# A nanobody interface with a bacterial 3'(2'),5'-bisphosphate nucleotidase

A loop tryptophan is the most distinctive residue of the site considered here, on the 3'(2'),5'-bisphosphate nucleotidase of Gammaproteobacteria. The site also includes arginines, tyrosines and a stretch of helix, and the binder is a 112-residue nanobody. Nothing here is measured: all structures and effects on binding are computational predictions.

Target sequence: MVGVRKQIQVRDARPPLVVISRSHADAELKEYLQQLGEHQTTSIGSSLKFCLVAEGQAQLYPRFGPTNIWDTAAGHAVAAAAGAHVHDWQGKPLDYTPRESFLNPGFRVSIY

Starting nanobody: EVQLVESGGGLVQAGGSLRLSCVASGIPLNGYFNAWYRQPPGNERDWVATIEFNVPLYADSVKGRFTVSRDNAKNTLYLQMNSLEPEDTATYYCWDQKNKIWGQGTLVTVSS

Co-folded model of the target and the binder:
Amino acid sequence: MVGVRKQIQVRDARPPLVVISRSHADAELKEYLQQLGEHQTTSIGSSLKFCLVAEGQAQLYPRFGPTNIWDTAAGHAVAAAAGAHVHDWQGKPLDYTPRESFLNPGFRVSIY
Amino acid sequence: EVQLVESGGGLVQAGGSLRLSCVASGIPLNGYFNAWYRQPPGNERDWVATIEFNVPLYADSVKGRFTVSRDNAKNTLYLQMNSLEPEDTATYYCWDQKNKIWGQGTLVTVSS
């Protein structure tokens, strides 16, 4: 049997599928989705949200609240390797260099 | 050739308005992350506004005064600047995250 290697990569789809947190109705998220226009949503917990974007199932994962770097680092690596951006809302990559605070700002995992 | 070209800068009195344009060639802007930054004289480049898909975000210092928009048919990013203040004086740059390119900048000078 010939093995098939599955390459994880992002996929542009319009309207976009947006991954949201299962646990919270966020006022910032509601406003974001209203402004986004036509979209679909899916909700899932934990770092799996990064994986859905990396695998091309979803196109956006917006996060407005703070996160700890140890909760995002692995998902970030997977998503970036697949071609997604894991950037704050100014477009800067999330930064894991040693520092006084281990909190990330708000960010998005985006194929755009 | 891939490039971003800003225009619309100039000298304006405080309280006035300007509209900046950033024309992209060689790359589409449609739906992608684009941003405006500005560099005041002698200072670092500061984030002003972001648009991704249809969703704008603004720095607190410009909320309510500036509006970012994009015309996909013209492949052009805009920044409408109203109620200008002397502290808005800066060279304004557009940014395309997907291709990681900056424009050359357009100077805005706001006199009191």

Numbering is sequential along each chain rather than by an antibody scheme. Mutations always refer to the binder, and each mutant is built from and compared with the current lead, the best design so far.

## CDR2 and the target helix

Binder Pro56, in CDR2, only grazes Gln35 of the target helix. The p.Pro56Ser substitution is predicted to enhance affinity, and the mutant becomes the current lead. Ser56 makes a backbone hydrogen bond to Gln35, plausibly because serine has the amide hydrogen that proline lacks. Binder Phe53 also reaches target Leu60, while binder Asn54 loses its hold on target Leu36.

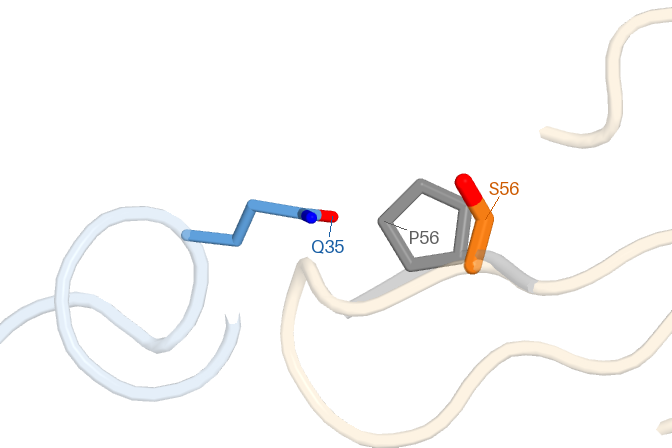
The p.Pro56Ser mutation beside target Gln35, with the old side chain in gray, the new one in orange and target residues in blue. Dashes in these pictures mark polar contacts in a single prediction; the text counts only contacts that most of the models share.

The mutations p.Asn54Gly and p.Val55Ala shorten two neighbors: Asn54, which skirts the helix, and Val55, which rests against target Tyr32, Gln35 and Leu36. In the model, the pair seems to hurt binding badly. Ala55 keeps the same partners, but binder Phe53 loses target Leu60. Reduced nonpolar bulk or a floppier loop could be responsible.

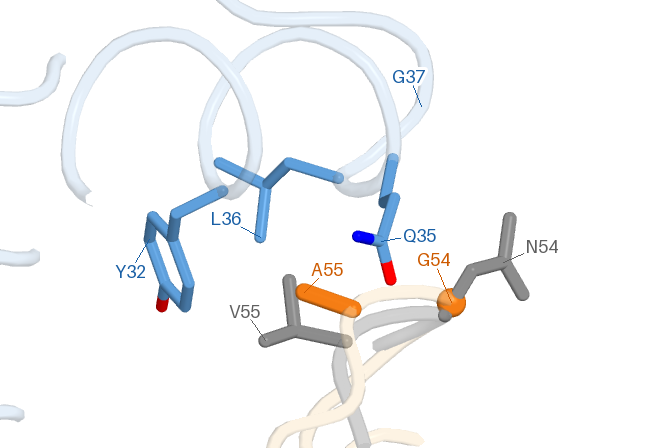
The p.Asn54Gly and p.Val55Ala mutations with target Tyr32, Gln35, Leu36 and Gly37.

Binder Asn30, in CDR1, and Ser56 make backbone hydrogen bonds to target Arg14 and Gln35, respectively. When p.Asn30Trp and p.Ser56Asp are introduced, the predicted complex is much weaker. Trp30 keeps its bond and Asp56 still bonds to Gln35, so the contacts offer no clear explanation.

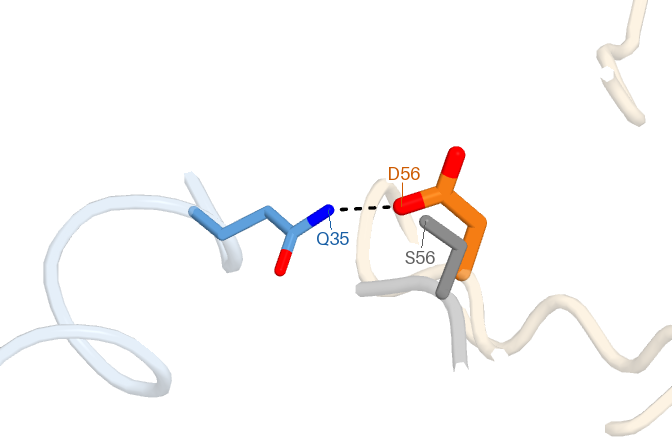
The p.Ser56Asp mutation beside target Gln35.

## The aromatic residues of CDR1 and their CDR2 neighbors

The mutation p.Tyr32Trp enlarges a binder ring that lies against target Tyr112, while p.Val55Ser makes the helix contact polar. For this mutant, predicted association is strongly disfavored relative to the current lead. No reliable binding geometry emerges, and this pairing cannot separate the two effects.

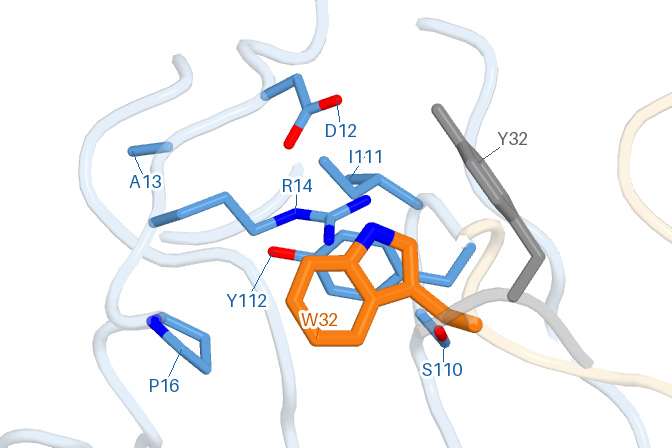
The p.Tyr32Trp mutation, laid onto the earlier design's pose, near target Arg14, Pro16 and Tyr112.

Binder Phe33 contacts target Trp89, Gln90, Gly91 and Arg108, and binder Thr50 hydrogen-bonds to the Trp89 backbone. Carrying p.Phe33Ile and p.Thr50Val, the binder is predicted to be severely impaired. The model cannot place it with confidence. Losing the flat ring, the threonine hydroxyl or both may undo the grip on this loop.

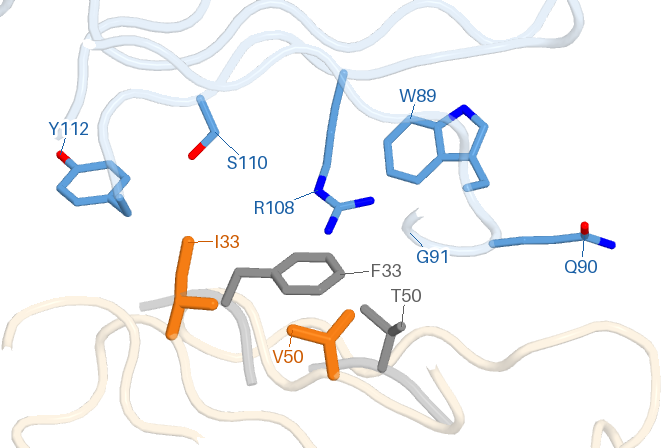
The p.Phe33Ile and p.Thr50Val mutations near target Trp89, Gln90, Gly91 and Arg108.

The mutations p.Gly31Asp and p.Phe53Trp alter a glycine that brushes target Arg14 and Tyr112, and a ring set among target Arg14, Pro16, Leu36, Leu60 and Tyr112. Together they improve predicted binding and join Ser56 in the current lead. Asp31 forms a salt bridge with Arg14 and leans on Tyr112. Trp53 keeps the old ring's partners, adds target Gln59 and Ile111, and hydrogen-bonds to target Ser110. Charge pairing and a better-filled pocket are both plausible causes, and neither mutation can claim the gain alone.

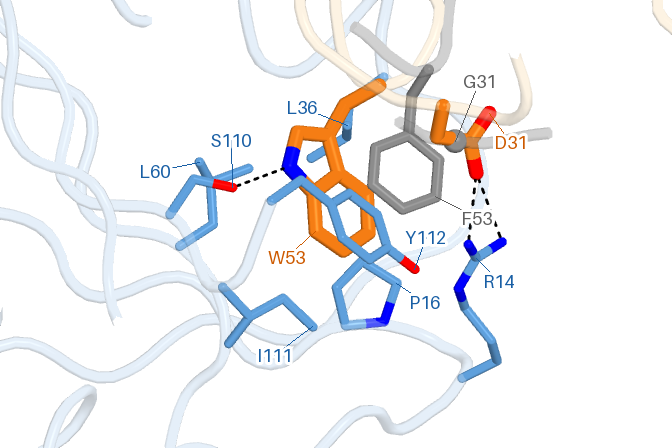
The p.Gly31Asp and p.Phe53Trp mutations with target Arg14, Pro16, Leu36, Leu60, Ser110, Ile111 and Tyr112.

## Nonpolar contacts along the helix and the tryptophan loop

Binder Leu57 lies against target Phe64 and Trp89. The p.Leu57Phe substitution is about neutral for predicted affinity and is not retained. The ring additionally reaches target Tyr32, but other contacts lapse, including the bond from binder Glu52 to target Ser110. Gains and losses may simply cancel.

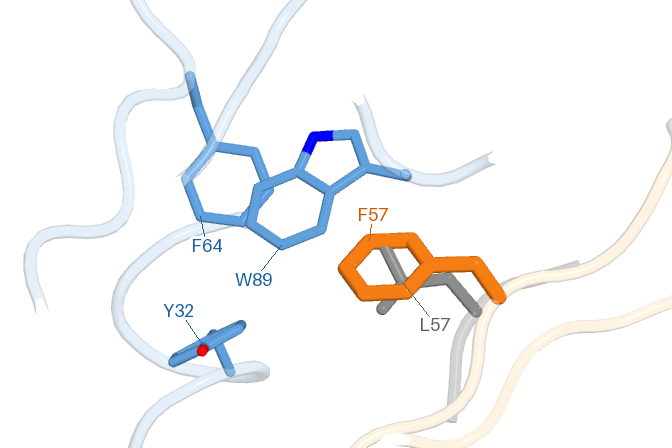
The p.Leu57Phe mutation with target Tyr32, Phe64 and Trp89.

Next, p.Val55Ser is examined alone, replacing the valine against target Tyr32, Gln35 and Leu36. It seems to hurt modelled binding greatly, and no dependable pose is found. In line with the earlier alanine and serine mutants, this patch appears to need a nonpolar side chain of sufficient bulk.

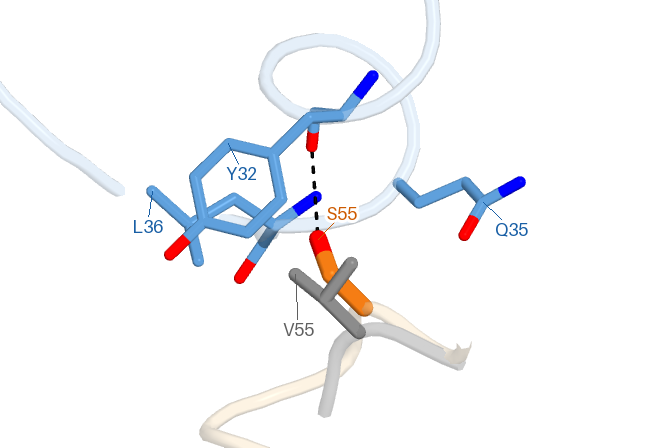
The p.Val55Ser mutation with target Tyr32, Gln35 and Leu36.

In the current lead, binder Phe33 spans target His87, Trp89, Gln90, Gly91 and Arg108. When p.Phe33Gly is introduced, the predicted complex is far weaker. Gly33 makes no stable contact, the binder shifts, and its Tyr37 and Thr50 lose their hydrogen bonds to the target backbone. The ring probably holds these neighbors in register.

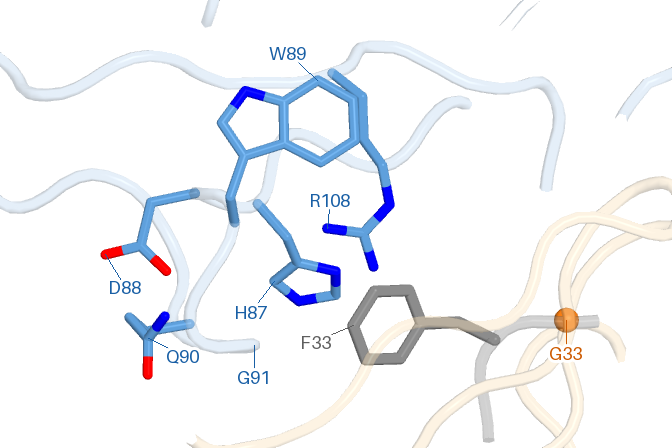
The p.Phe33Gly mutation beside target residues His87 to Gly91 and Arg108.

## The surface around target Arg108

Binder Glu52 forms a salt bridge with target Arg108 and, like binder Trp53, hydrogen-bonds to target Ser110. With p.Glu52Ile and p.Trp53Phe, predicted association is heavily disfavored, and the pose is uncertain. Since earlier designs accommodate Phe53, suspicion falls mainly on the loss of the glutamate.

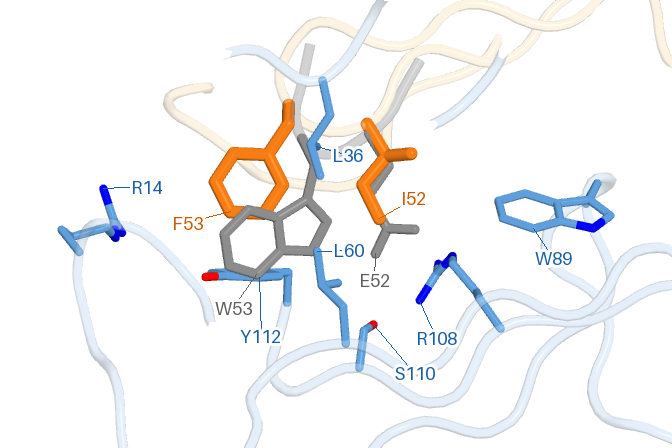
The p.Glu52Ile and p.Trp53Phe mutations near target Arg14, Leu36, Leu60, Arg108, Ser110 and Tyr112.

The mutation p.Phe33His puts a smaller, polar ring in place of the one covering the target's Trp89 loop and Arg108. Carrying it, the binder is greatly impaired in predicted binding. His33 meets target Tyr112 instead, and the bonds from binder Tyr37 and Thr50 again disappear. Taken with isoleucine and glycine, this suggests that the position needs both a ring and a nonpolar surface.

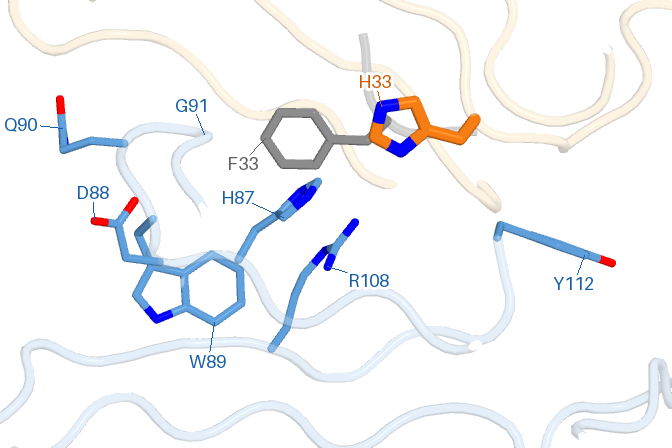
The p.Phe33His mutation near target His87, Trp89, Gln90, Gly91, Arg108 and Tyr112.

The pair p.Asn54Arg and p.Leu57Pro changes one residue that grazes target Gln35 and another that sits on target Phe64 and Trp89. It sharply impairs predicted binding. Arg54 remains peripheral, Pro57 scarcely reaches Trp89, and binder Phe33 loses target His87 and Trp89. Proline may distort the backbone as well as remove packing, although the arginine could contribute.

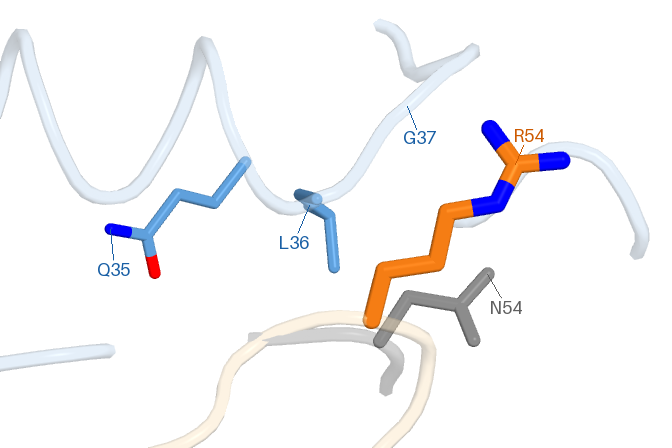
The p.Asn54Arg mutation beside target Gln35, Leu36 and Gly37.

The p.Glu52Trp substitution, which removes the acidic partner of target Arg108 and Ser110, greatly reduces predicted affinity. The model settles on no convincing pose. A bulky indole cannot replace the salt bridge and may crowd the neighboring Trp53.

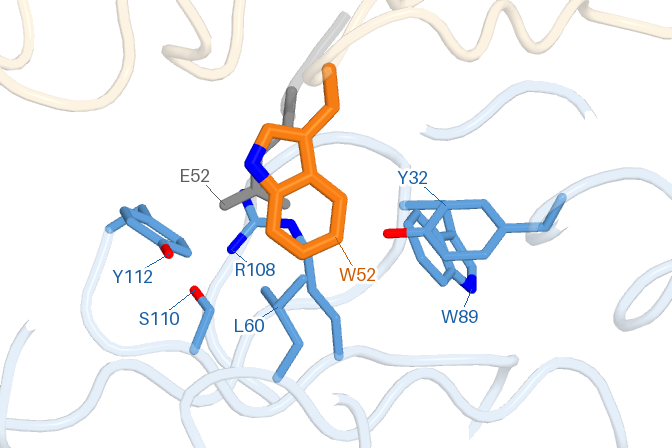
The p.Glu52Trp mutation near target Trp89, Arg108, Ser110 and Tyr112.

The mutation p.Glu52Asn offers the same two target residues a shorter, neutral amide. It seems to hurt modelled binding, though less severely than tryptophan. Asn52 hydrogen-bonds to and lies against Arg108, but the salt bridge and the Ser110 bond are gone. Polarity apparently compensates only in part for lost charge and reach.

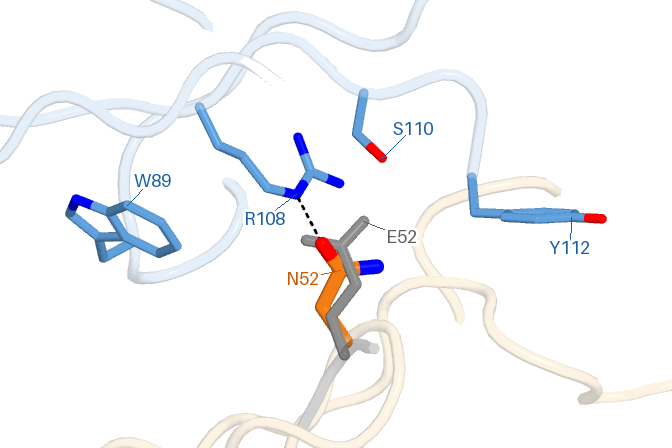
The p.Glu52Asn mutation with target Trp89, Arg108, Ser110 and Tyr112.

## Target Arg14, Tyr112 and the adjoining surface

Binder Asp31 pairs with target Arg14 and touches target Tyr112. When p.Asp31Gln is introduced, the predicted complex is much weaker. Gln31 hardly meets Arg14, and binder Phe33 loses target Trp89, Gln90 and Gly91. The salt bridge may therefore help orient CDR1 as a whole.

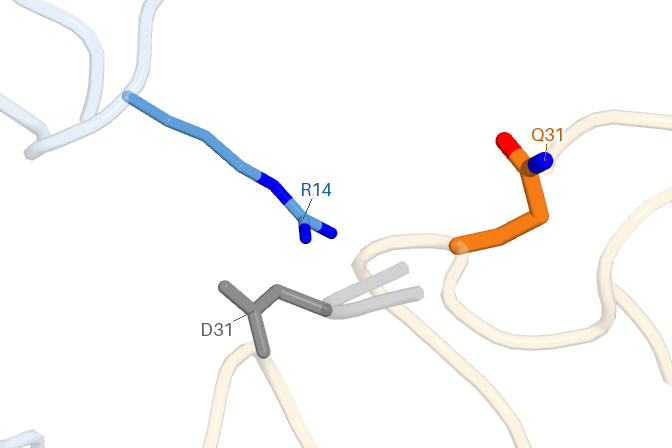
The p.Asp31Gln mutation beside target Arg14, with the old binder laid onto the new pose.

Binder Tyr32 rests on target Tyr112, whereas binder Asn54 only brushes target Gln35. For the mutant carrying p.Tyr32Ile and p.Asn54Tyr, predicted association is strongly disfavored. Neither new residue makes much contact, and binder Trp53 loses target Gln59, Ser110 and Ile111. Either mutation might unseat the tryptophan.

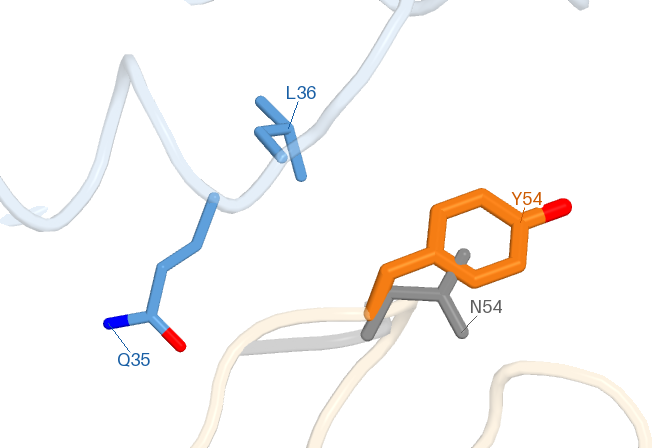
The p.Asn54Tyr mutation beside target Gln35 and Leu36.

Binder Trp53 fills the pocket lined by target Pro16, Leu36, Leu60, Ile111 and Tyr112. Carrying p.Trp53Glu, the binder is expected to be drastically impaired, and its placement is unresolved. Despite the nearby target Arg14, burying a carboxylate in such nonpolar surroundings is probably costly.

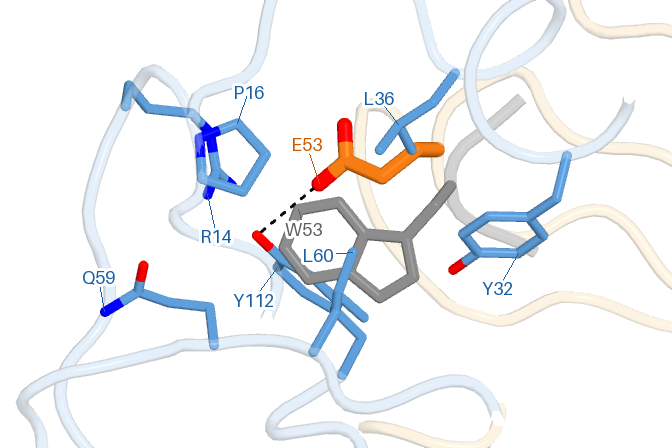
The p.Trp53Glu mutation near target Arg14, Pro16, Leu36, Gln59, Leu60 and Tyr112.

The mutation p.Glu52Arg reverses the charge on the binder residue that engages target Arg108 and Ser110. It severely impairs predicted binding and leaves no trustworthy pose. Repulsion between the arginines is a likely reason, consistent with the poorer results of every other replacement of this glutamate.

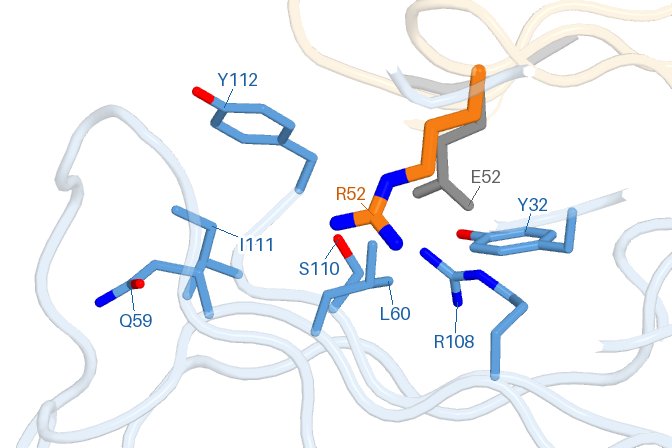
The p.Glu52Arg mutation, laid onto the earlier design's pose, near target Arg108, Ser110 and Tyr112.

## The resulting interface

The best design carries p.Gly31Asp, p.Phe53Trp and p.Pro56Ser. It is predicted to bind far better than the starting nanobody, and its interface is modelled with confidence.

Final nanobody: EVQLVESGGGLVQAGGSLRLSCVASGIPLNDYFNAWYRQPPGNERDWVATIEWNVSLYADSVKGRFTVSRDNAKNTLYLQMNSLEPEDTATYYCWDQKNKIWGQGTLVTVSS

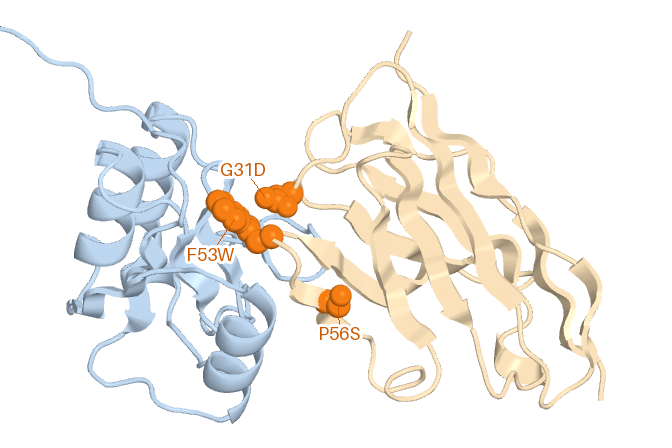
The whole final complex, with the target in pale blue, the binder in pale orange and side chains that differ from the start as orange spheres.

The predictions favor two acidic binder residues, Asp31 facing target Arg14 and Glu52 facing target Arg108, together with two aromatic anchors, Phe33 on the target's Trp89 loop and Trp53 in the pocket by target Leu60 and Tyr112. They also favor nonpolar Val55 against the helix, with Ser56 supplying a backbone hydrogen bond, and accept either leucine or phenylalanine at position 57. Binder Tyr32 and Thr50 are reasonable to keep, although they change only in double mutants.

The predictions argue against neutralizing either acid, reversing the charge at position 52, shrinking the ring at position 33, or placing polar side chains at positions 53 and 55. What this target appears to want is close nonpolar packing, held in register by a carboxylate at each of these two arginines.